# Mutating a nanobody against a Rhodobacterales cupin domain protein

Target, a cupin domain protein from Rhodobacterales: MPYPDFITAFPSIDVPFPDDVVQTAVVKSEHGLVAFFTFPKDMELPTHAHGAQWGTVVEGEIELTIGGETKIYKAGDSYSIPAGVEHGALIKAGTRVIDAFEEADRYALKG

Starting binder, a 118-residue nanobody (VHH): QVQLVESGGGMVQPGGSLRLSCAASGFTVIDYIMSWVRRAPGKGPEWVSTITGKVSLINYADSVKGRFTISRDNAKNTLYLQMNSLKPEDTALYYCAADKGFGFKIHWGQGTQVTVSS

Computed backbone of the complex, before any changes:
């Protein structure tokens, strides 16, 4: 089930991908940023690190590697990634996640 | 320090082929989400294809499936786009893009022109 229109109306992340590859909606404050992701197609997120992140799988499945430990997360599962810890993911088509970031400038927004 | 330099564009007749290259420096292509994006005259950017990570997950826009093939040579740190069965609607300025973490900072090349006409 897709996110409701009032969520998808939030600003999107400035990425070169169309809505059939990844859809994004972002709410931010001085304390951080919350991003709503939809991945219609399989995707890999290369290993990277940044400030602390929390997330939950709303629908679908991700294979998330955090600090060298790999686990599969499905709908209803959550994950917490401490600041500076390297992580990467394999995301199955049809997956929706909500990610929260302590860094308010984690993503550049389109508008 | 990060640079992306596209090459291999040119003029070709419909049905022809071209191979685009994108030489990367200042980072390792296997560690990035690497994409081709094109901009046709009078149009906004159109995503073409993406290759990511060590498992080489590949996706194509429907308009190019079966005709275009994305690849990379990790030893040369270079991204490629093999374009076969070219059509006039493939005429565009083709850019490569590198993204480490979805939109934090996308590195773009300057583009290489592809023109398909009789």
């Amino acid at each position: 089930m897709p996110y409701p229109d009032f969520i998808t109306a939030f600003p999107s992340i400035d990425v070169p991908f169309p809505d059939d590859v990844v859809q994004t909606a972002v709410v931010k404050s001085e304390h951080g940023l919350v991003a709503f992701f939809t991945f219609p197609k399989d995707m890999e997120l290369p290993t990277h690190a940044h400030g602390a992140q929390w997330g939950t799988v709303v629908e679908g499945e991700i294979e998330l590697t955090i600090g060298g430990e790999t686990k599969i997360y499905k709908a209803g599962d959550s994950y917490s990634i401490p600041a500076g810890v390297e992580h990467g993911a394999l995301i199955k088509a049809g997956t929706r996640v909500i990610d929260a970031f302590e860094e308010a400038d984690r993503y550049a927004l389109k508008g | 320090q990060v640079q992306l330099v596209e090459s291999g564009g040119g003029m070709v007749q419909p049905g022809g082929s071209l191979r685009l290259s994108c030489a990367a420096s200042g980072f390792t292509v296997i560690d990035y989400i690497m994409s081709w994006v094109r901009r046709a005259p009078g149009k906004g950017p159109e995503w073409v294809s993406t290759i990511t990570g060590k498992v080489s997950l590949i996706n194509y826009a429907d308009s190019v499936k079966g005709r275009f093939t994305i690849s990379r040579d990790n030893a040369k740190n270079t991204l490629y786009l093999q374009m076969n069965s070219l059509k006039p609607e493939d005429t565009a300025l083709y850019y490569c893009a590198a993204d480490k973490g979805f939109g934090f900072k996308i590195h773009w090349g300057q583009g290489t022109q592809v023109t398909v006409s009789s």

The site combines strands and loops. Binder Phe102, in CDR3, sits in a hydrophobic patch formed by target Val15, Phe17, Val22, Phe39, Met43 and Leu45. CDR2 lies along target Lys41 to Glu44, while the binder's framework residues Trp47 and Trp108 meet the loop around target Pro16 and Pro18.

All structures and outcomes here come from computational prediction, not measurement. Numbering is sequential along each chain and follows no antibody scheme. Each mutant is made from, and compared with, the best design so far, called the incumbent.

## Leu57Ile

Would ordering Leu57Ile give me a better binder than I have now?

Prediction: Yes, a better binder. In CDR2, isoleucine lies against target Asp42, Met43 and Glu44, as leucine does. Nearby, binder Thr52 gains a hydrogen bond to target Glu44 and binder Val55 reaches target Leu90, although binder Trp47 loses target Phe17. Branching closer to the backbone may settle the loop more favorably. This mutant becomes the incumbent.

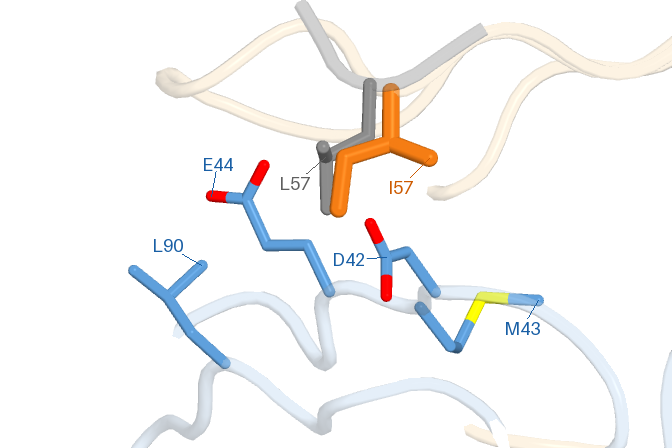
Leu57Ile, with the old side chain gray, the new one orange, and target Asp42, Met43, Glu44 and Leu90 blue. Each close-up shows one of several predicted models, with close polar atoms joined by dashes; the text follows the consensus of the predictions, so the two can differ.

## Lys54Arg

Which label fits Lys54Arg: beneficial, detrimental or neutral?

Prediction: Neutral. Either residue at this CDR2 position hydrogen-bonds to target Glu44 through its backbone, which probably explains why exchanging the positive side chains matters little. The incumbent keeps lysine.

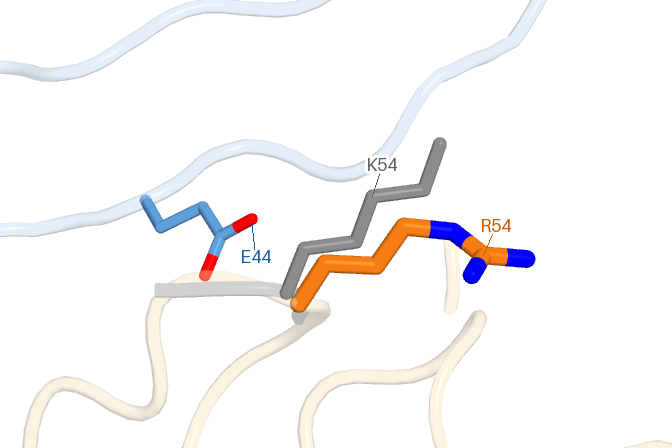
Lys54Arg beside target Glu44.

## Tyr32Leu, Thr52Arg and Ile57Tyr

Do Tyr32Leu, Thr52Arg and Ile57Tyr disrupt the binder's association with the target?

Prediction: Yes, association is severely disrupted. In the incumbent, Tyr32 of CDR1 grazes target Pro46, while Thr52 and Ile57 both rest against target Glu44. The mutant cannot be placed reliably, so its contacts are unknown. Larger side chains may crowd CDR2, but this mutant cannot separate the effects of its mutations.

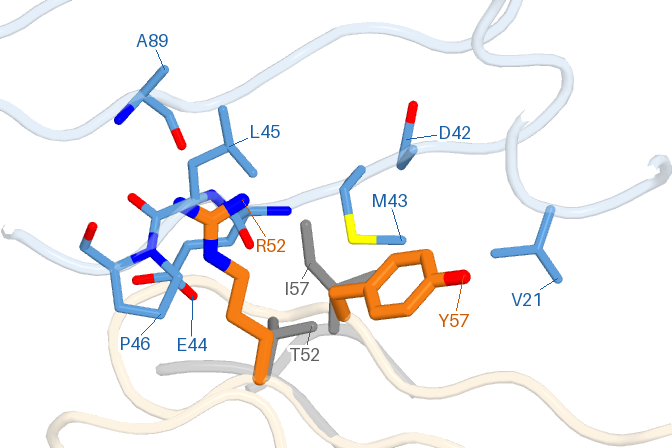
Ile57Tyr and Thr52Arg overlaid on the incumbent's pose, near target Asp42, Met43 and Glu44.

## Val55Arg, Ile57Asn and Asn59Asp

Would Val55Arg, Ile57Asn and Asn59Asp disrupt binding to the target?

Prediction: Yes, binding is badly disrupted. The incumbent's Val55 touches target Glu44 and Leu90, its Ile57 covers target Asp42 to Glu44, and its Asn59 meets target Lys41. No dependable complex emerges for the mutant. The new charges look complementary to their target neighbors, but apparently cannot make up for the nonpolar surface removed from CDR2.

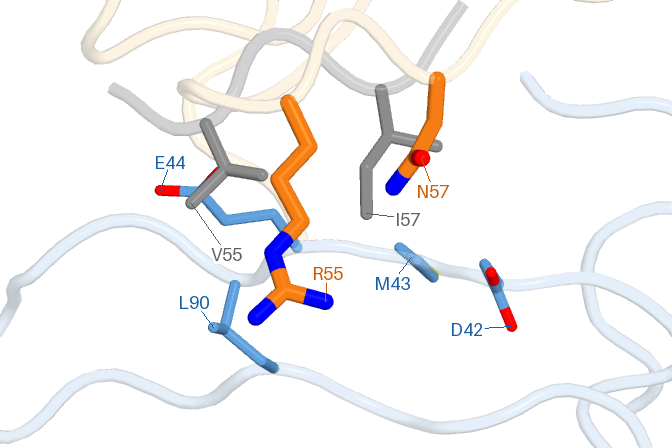
Val55Arg and Ile57Asn with target Asp42, Met43, Glu44 and Leu90.

## Ser56Gly, Asp99Gly and Phe102Leu

Would ordering Ser56Gly, Asp99Gly and Phe102Leu together give me a better binder?

Prediction: No, a worse binder. Leucine at binder position 102 stays in the hydrophobic patch, gaining target Phe37 but losing target Met43 and Tyr107. Binder Gly99 gives up aspartate's faint contact with target Val15 to Phe17. Target Glu44 gains a bond from the backbone of binder Gly56 and loses the one from binder Thr52. The glycines may also loosen their loops.

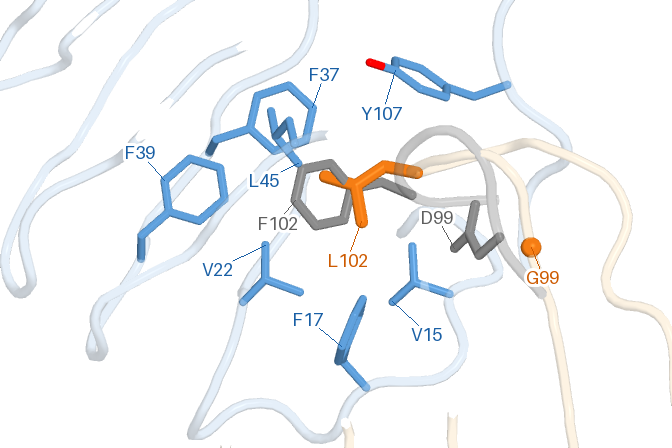
Phe102Leu and Asp99Gly among target Val15, Phe17, Phe37, Phe39 and Tyr107.

## Thr52Lys, Phe102Tyr and Gly103Arg

Is the combination of Thr52Lys, Phe102Tyr and Gly103Arg beneficial, detrimental or neutral?

Prediction: Strongly detrimental. With no trustworthy placement of the mutant, explanations are tentative. Lysine replaces the threonine bonded to target Glu44, tyrosine brings a hydroxyl to the hydrophobic patch, and arginine adds bulk at a CDR3 glycine that has no stable target contact. Any of these could contribute.

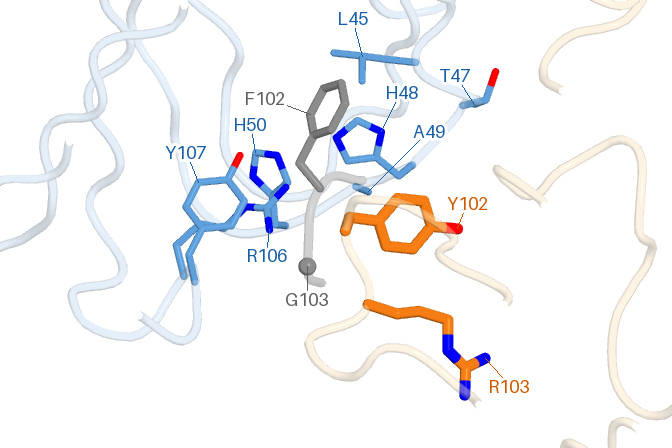
Phe102Tyr and Gly103Arg overlaid on the incumbent's pose, near target Leu45, His48, Arg106 and Tyr107.

## Ser56Tyr, Gly101Met and Phe104Asp

Do Ser56Tyr, Gly101Met and Phe104Asp disrupt association with the target?

Prediction: Yes, association is weakened. Binder Met101 presses against target His48 and Arg106, where glycine only brushes target Arg106 and Tyr107. Binder positions 56 and 104 remain in marginal contact with target Glu44 and Arg106, respectively. The added packing leaves the decline unexplained.

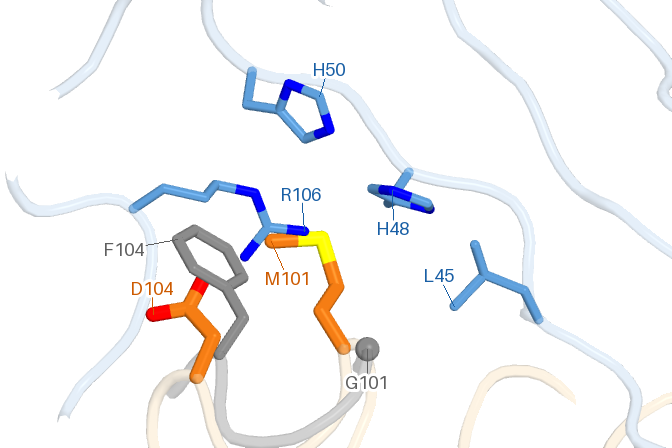
Gly101Met and Phe104Asp with target Leu45, His48, His50 and Arg106.

## Tyr32His, Gly53Glu and Gly103Ala

Would Tyr32His, Gly53Glu and Gly103Ala disrupt binding?

Prediction: Yes, severely. None of the original residues makes much target contact, yet the mutant finds no convincing position on the target. Binder Gly53 lies beside target Glu44, so a glutamate there could bring both crowding and charge repulsion, though its effect is not isolated.

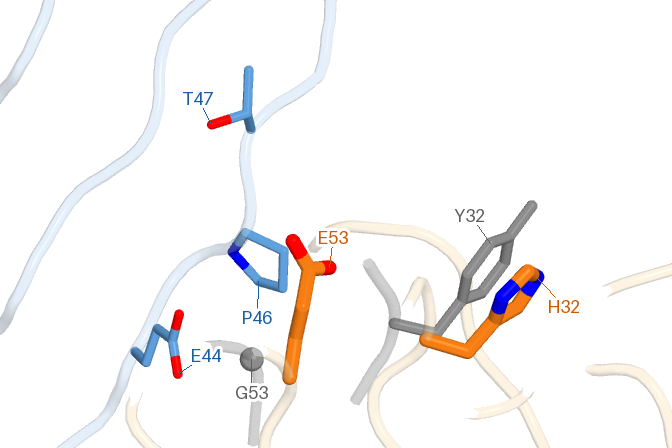
Gly53Glu and Tyr32His with target Glu44, Pro46 and Thr47.

## Thr52Leu

Would ordering Thr52Leu improve on the binder I have now?

Prediction: No, it gives a far worse binder. Threonine both nestles against target Glu44 and hydrogen-bonds to it, and this mutation alone leaves no reliable complex. Leucine is larger and has no hydroxyl, which suggests that this spot in CDR2 needs a compact, polar side chain.

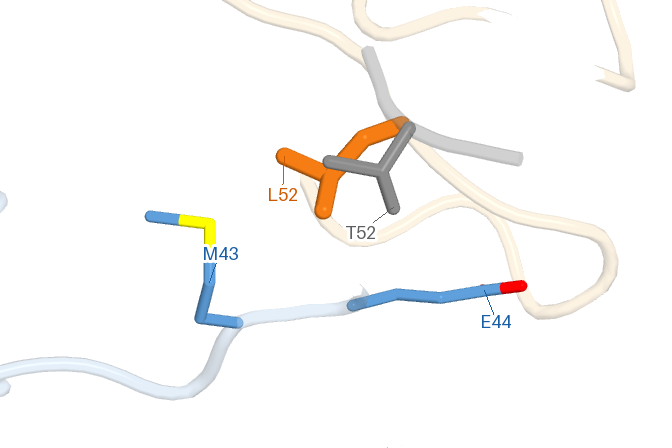
Thr52Leu beside target Met43 and Glu44.

## Asp99Phe

Which label fits Asp99Phe: beneficial, detrimental or neutral?

Prediction: Neutral. Phenylalanine turns a light CDR3 contact into packing against target Pro16 and Phe17. Binder Trp47 regains target Phe17, and binder Asn59 bonds to the backbone of target Asp42. However, binder Ile33 loses target Phe17, binder Thr52 loses its bond to target Glu44, and binder Asp62 approaches the like-charged target Asp20. Gains and losses plausibly cancel, and the incumbent stays.

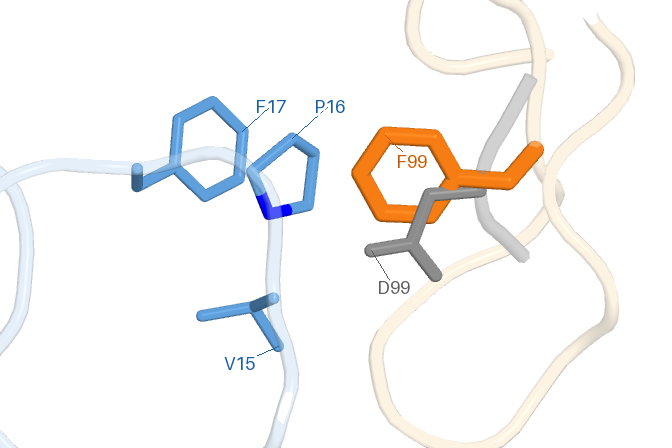
Asp99Phe beside target Val15, Pro16 and Phe17.

## Ile33Leu, Lys100Leu and Phe102Leu

Do Ile33Leu, Lys100Leu and Phe102Leu disrupt the binder's association with the target?

Prediction: No, association is promoted. In CDR1, Leu33 keeps target Phe17 and Pro46 and adds target Met43. In CDR3, Leu100 stays against target His48 but lacks lysine's bond to the backbone of target Thr47. Binder Leu102 trades target Val15, Met43 and Tyr107 for Phe37, and binder Phe104 reaches target His50.

Nonpolar packing may fit better overall, but no single mutation can be credited, and Phe102Leu also appears in an earlier mutant that fares worse. All three pass into the new incumbent.

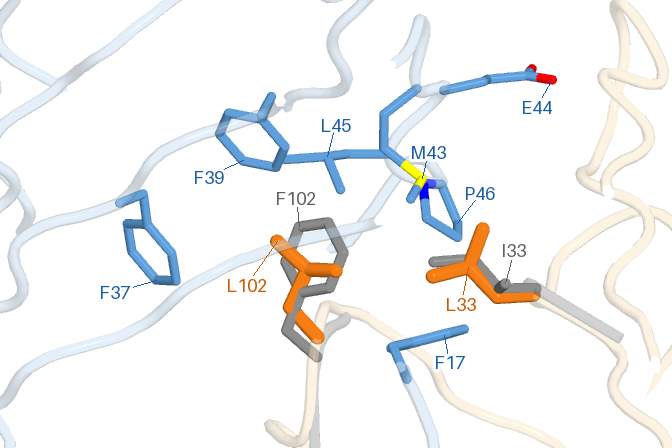
Phe102Leu and Ile33Leu among target Phe17, Phe37, Phe39, Met43 and Pro46.

## Thr52Arg

Would Thr52Arg disrupt binding to the target?

Prediction: Yes, binding is badly disrupted. Arginine might seem a natural partner for target Glu44, but replacing the threonine bonded to that residue leaves the binder without a credible placement. As with leucine, the likely problem is a side chain too large for the space.

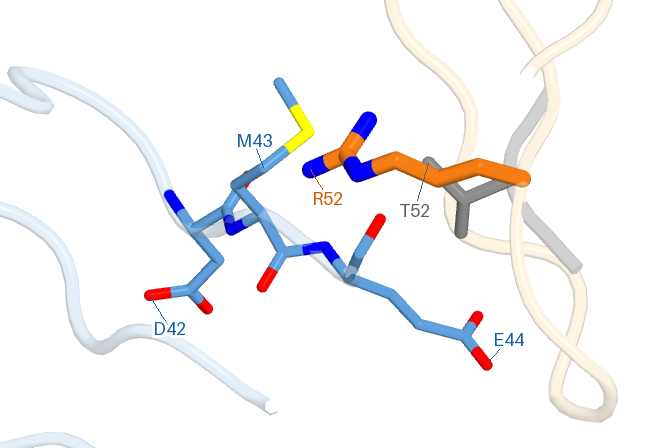
Thr52Arg overlaid on the incumbent's pose, with target Asp42, Met43 and Glu44.

## Thr52Ala, Leu102His and Phe104Tyr

Would ordering Thr52Ala, Leu102His and Phe104Tyr give me a better binder?

Prediction: No, a much worse one. Alanine lacks the hydroxyl that can bond to target Glu44, histidine is polar for the hydrophobic patch, and tyrosine extends a ring lying against target His48, His50 and Arg106. The modelled complex is too uncertain to show which matters.

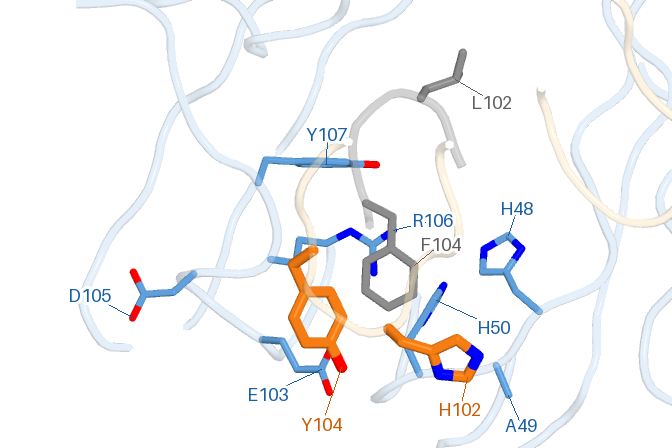
Leu102His and Phe104Tyr overlaid on the incumbent's pose, near target His48, His50, Arg106 and Tyr107.

## Asp99Asn, Gly101Thr and Leu102Val

Are Asp99Asn, Gly101Thr and Leu102Val together beneficial, detrimental or neutral?

Prediction: Detrimental. Binder Val102 keeps target Val22 and Phe37 but falls short of target Phe17, Phe39 and Leu45, and binder Leu33 loses target Met43. Binder Thr101 gains packing with target His48 and a hydrogen bond to target Arg106, while binder position 99 stays peripheral. An underfilled hydrophobic patch may outweigh the gains at its rim.

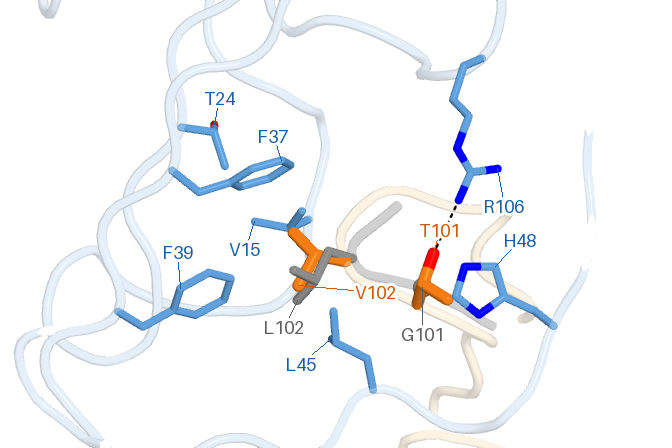
Leu102Val and Gly101Thr with target Phe37, Phe39, Leu45, His48 and Arg106.

## Asp31Asn, Ile57Tyr and Asn59Thr

Do Asp31Asn, Ile57Tyr and Asn59Thr disrupt association with the target?

Prediction: Yes, association is weakened. Binder Tyr57 covers target Asp42 to Glu44 just as isoleucine does, and binder positions 31 and 59 only skim the target before and after. These contacts offer no clear cause.

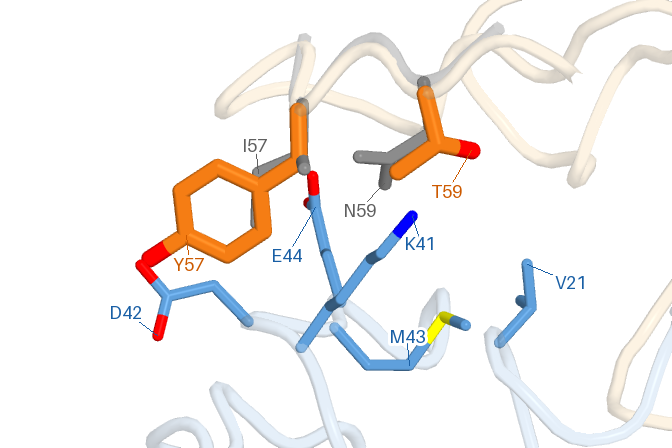
Ile57Tyr and Asn59Thr with target Val21 and Lys41 to Glu44.

## Asp31Ile and Gly53Ile

Would Asp31Ile and Gly53Ile disrupt binding?

Prediction: Yes, severely. Binder Ile53 keeps the backbone bond to target Glu44 and adds packing against target Glu44 and Pro46, but binder Leu33 loses target Phe17. Binder position 31 still only grazes target Pro46. Bulk in place of glycine may strain CDR2 or shift neighboring CDR1, which would also fit the mutant containing Gly53Glu.

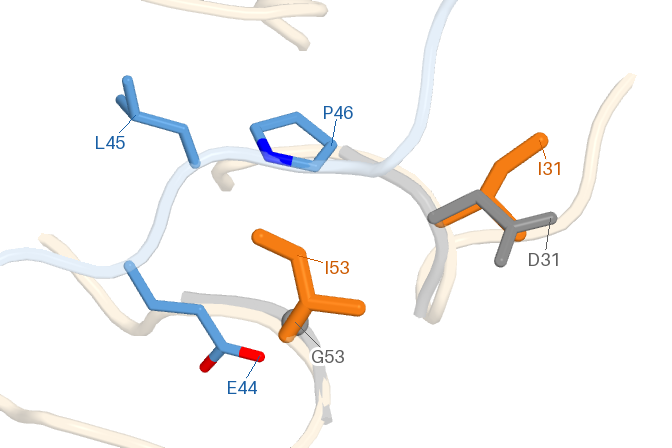
Gly53Ile and Asp31Ile with target Glu44, Leu45 and Pro46.

## Leu102Phe and Phe104Pro

Would ordering Leu102Phe and Phe104Pro give me a better binder than I have now?

Prediction: Yes, a better binder. Binder Phe102 keeps leucine's partners and adds target Val15 and Tyr107. Binder Pro104 gives up target His48 and His50 and rests on target Arg106 and Tyr107. The backbones of binder Gly101 and Gly103 now hydrogen-bond to target Arg106, although binder Leu33 loses target Met43.

Proline restricts the backbone and may hold CDR3 in a suitable shape while the aromatic ring fills the patch. Their separate contributions are unknown, and both enter the new incumbent.

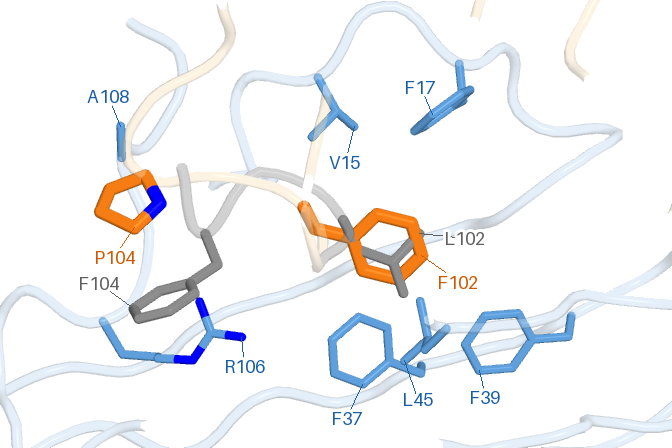
Leu102Phe and Phe104Pro among target Val15, Phe17, Phe37, Phe39, Leu45 and Arg106.

## Tyr32His, Ser56Leu and Leu100Tyr

Which label fits Tyr32His, Ser56Leu and Leu100Tyr together: beneficial, detrimental or neutral?

Prediction: Strongly detrimental. Binder position 56 loses its backbone bond to target Glu44. Binder His32 still brushes target Pro46, and binder Tyr100 still leans on target His48. A disturbed CDR2 may contribute, but the contacts hardly account for so large a decline.

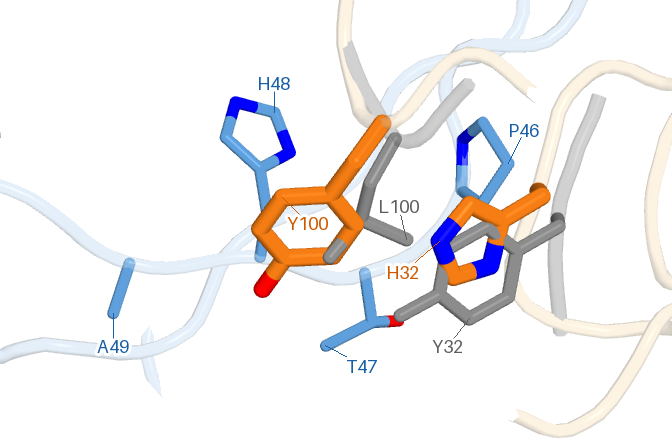
Leu100Tyr and Tyr32His with target Pro46, Thr47, His48 and Ala49.

## Tyr32Met, Leu33Ala and Val55Ile

Do Tyr32Met, Leu33Ala and Val55Ile disrupt the binder's association with the target?

Prediction: Yes, association is severely disrupted. Binder Ala33, like Met32, scarcely reaches target Pro46, and target Phe17 loses contact with binder positions 33 and 50. Binder Ile55 retains valine's packing, but the backbone bonds from binder positions 53, 55 and 56 to target Glu44 disappear. Thinner hydrophobic packing and a loosened CDR2 probably both contribute.

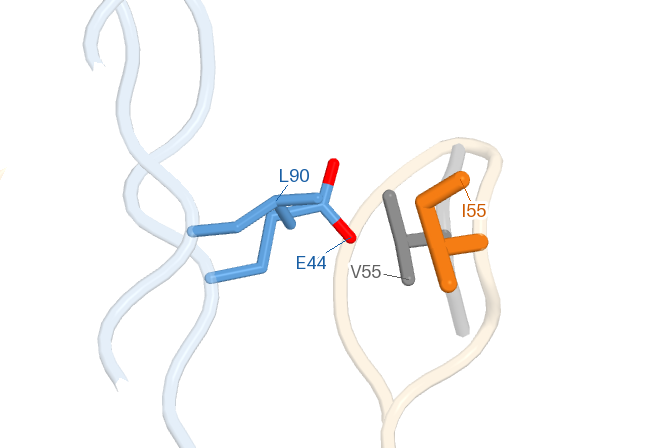
Val55Ile beside target Glu44 and Leu90.

## The best design

The best design is the incumbent established by Leu102Phe and Phe104Pro, and it is predicted to bind far better than the start. It carries Ile33Leu, Leu57Ile, Lys100Leu and Phe104Pro, with position 102 back at its original phenylalanine.

Final sequence: QVQLVESGGGMVQPGGSLRLSCAASGFTVIDYLMSWVRRAPGKGPEWVSTITGKVSIINYADSVKGRFTISRDNAKNTLYLQMNSLKPEDTALYYCAADLGFGPKIHWGQGTQVTVSS

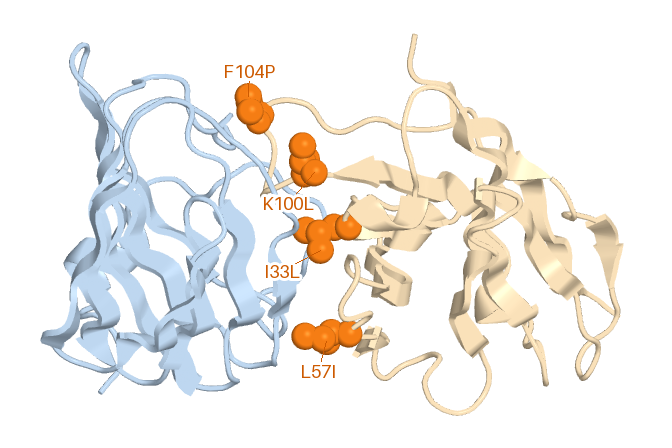
The whole final complex, with the target pale blue, the binder pale orange and the side chains that differ from the start as orange spheres.

## What this target wants from a binder

The predictions favor a large nonpolar side chain at binder position 102, filling the patch around target Phe17, Val22, Phe37, Phe39 and Leu45. Phenylalanine reaches furthest and leucine serves in some combinations, while valine, histidine and tyrosine appear only in poorer mutants with other changes. Binder Leu33, Trp47 and Thr50 complete the packing around target Phe17.

They also favor a compact CDR2 that offers target Glu44 hydrogen bonds from Thr52 and from the backbone of positions 53 to 56, with Val55 and Ile57 supplying nonpolar packing. Single mutations support isoleucine over leucine at 57, and threonine over leucine or arginine at 52. In CDR3, the favored combination sets Leu100 against target His48, and Gly101, Gly103 and Pro104 around target Arg106.

The predictions argue against bulk at binder position 52 and, less directly, against replacing the glycines at 53, 101 and 103 or shrinking position 33. An opposite charge or an extra contact is not enough by itself: the favored designs keep the hydrophobic patch filled and CDR2 closely fitted around target Glu44.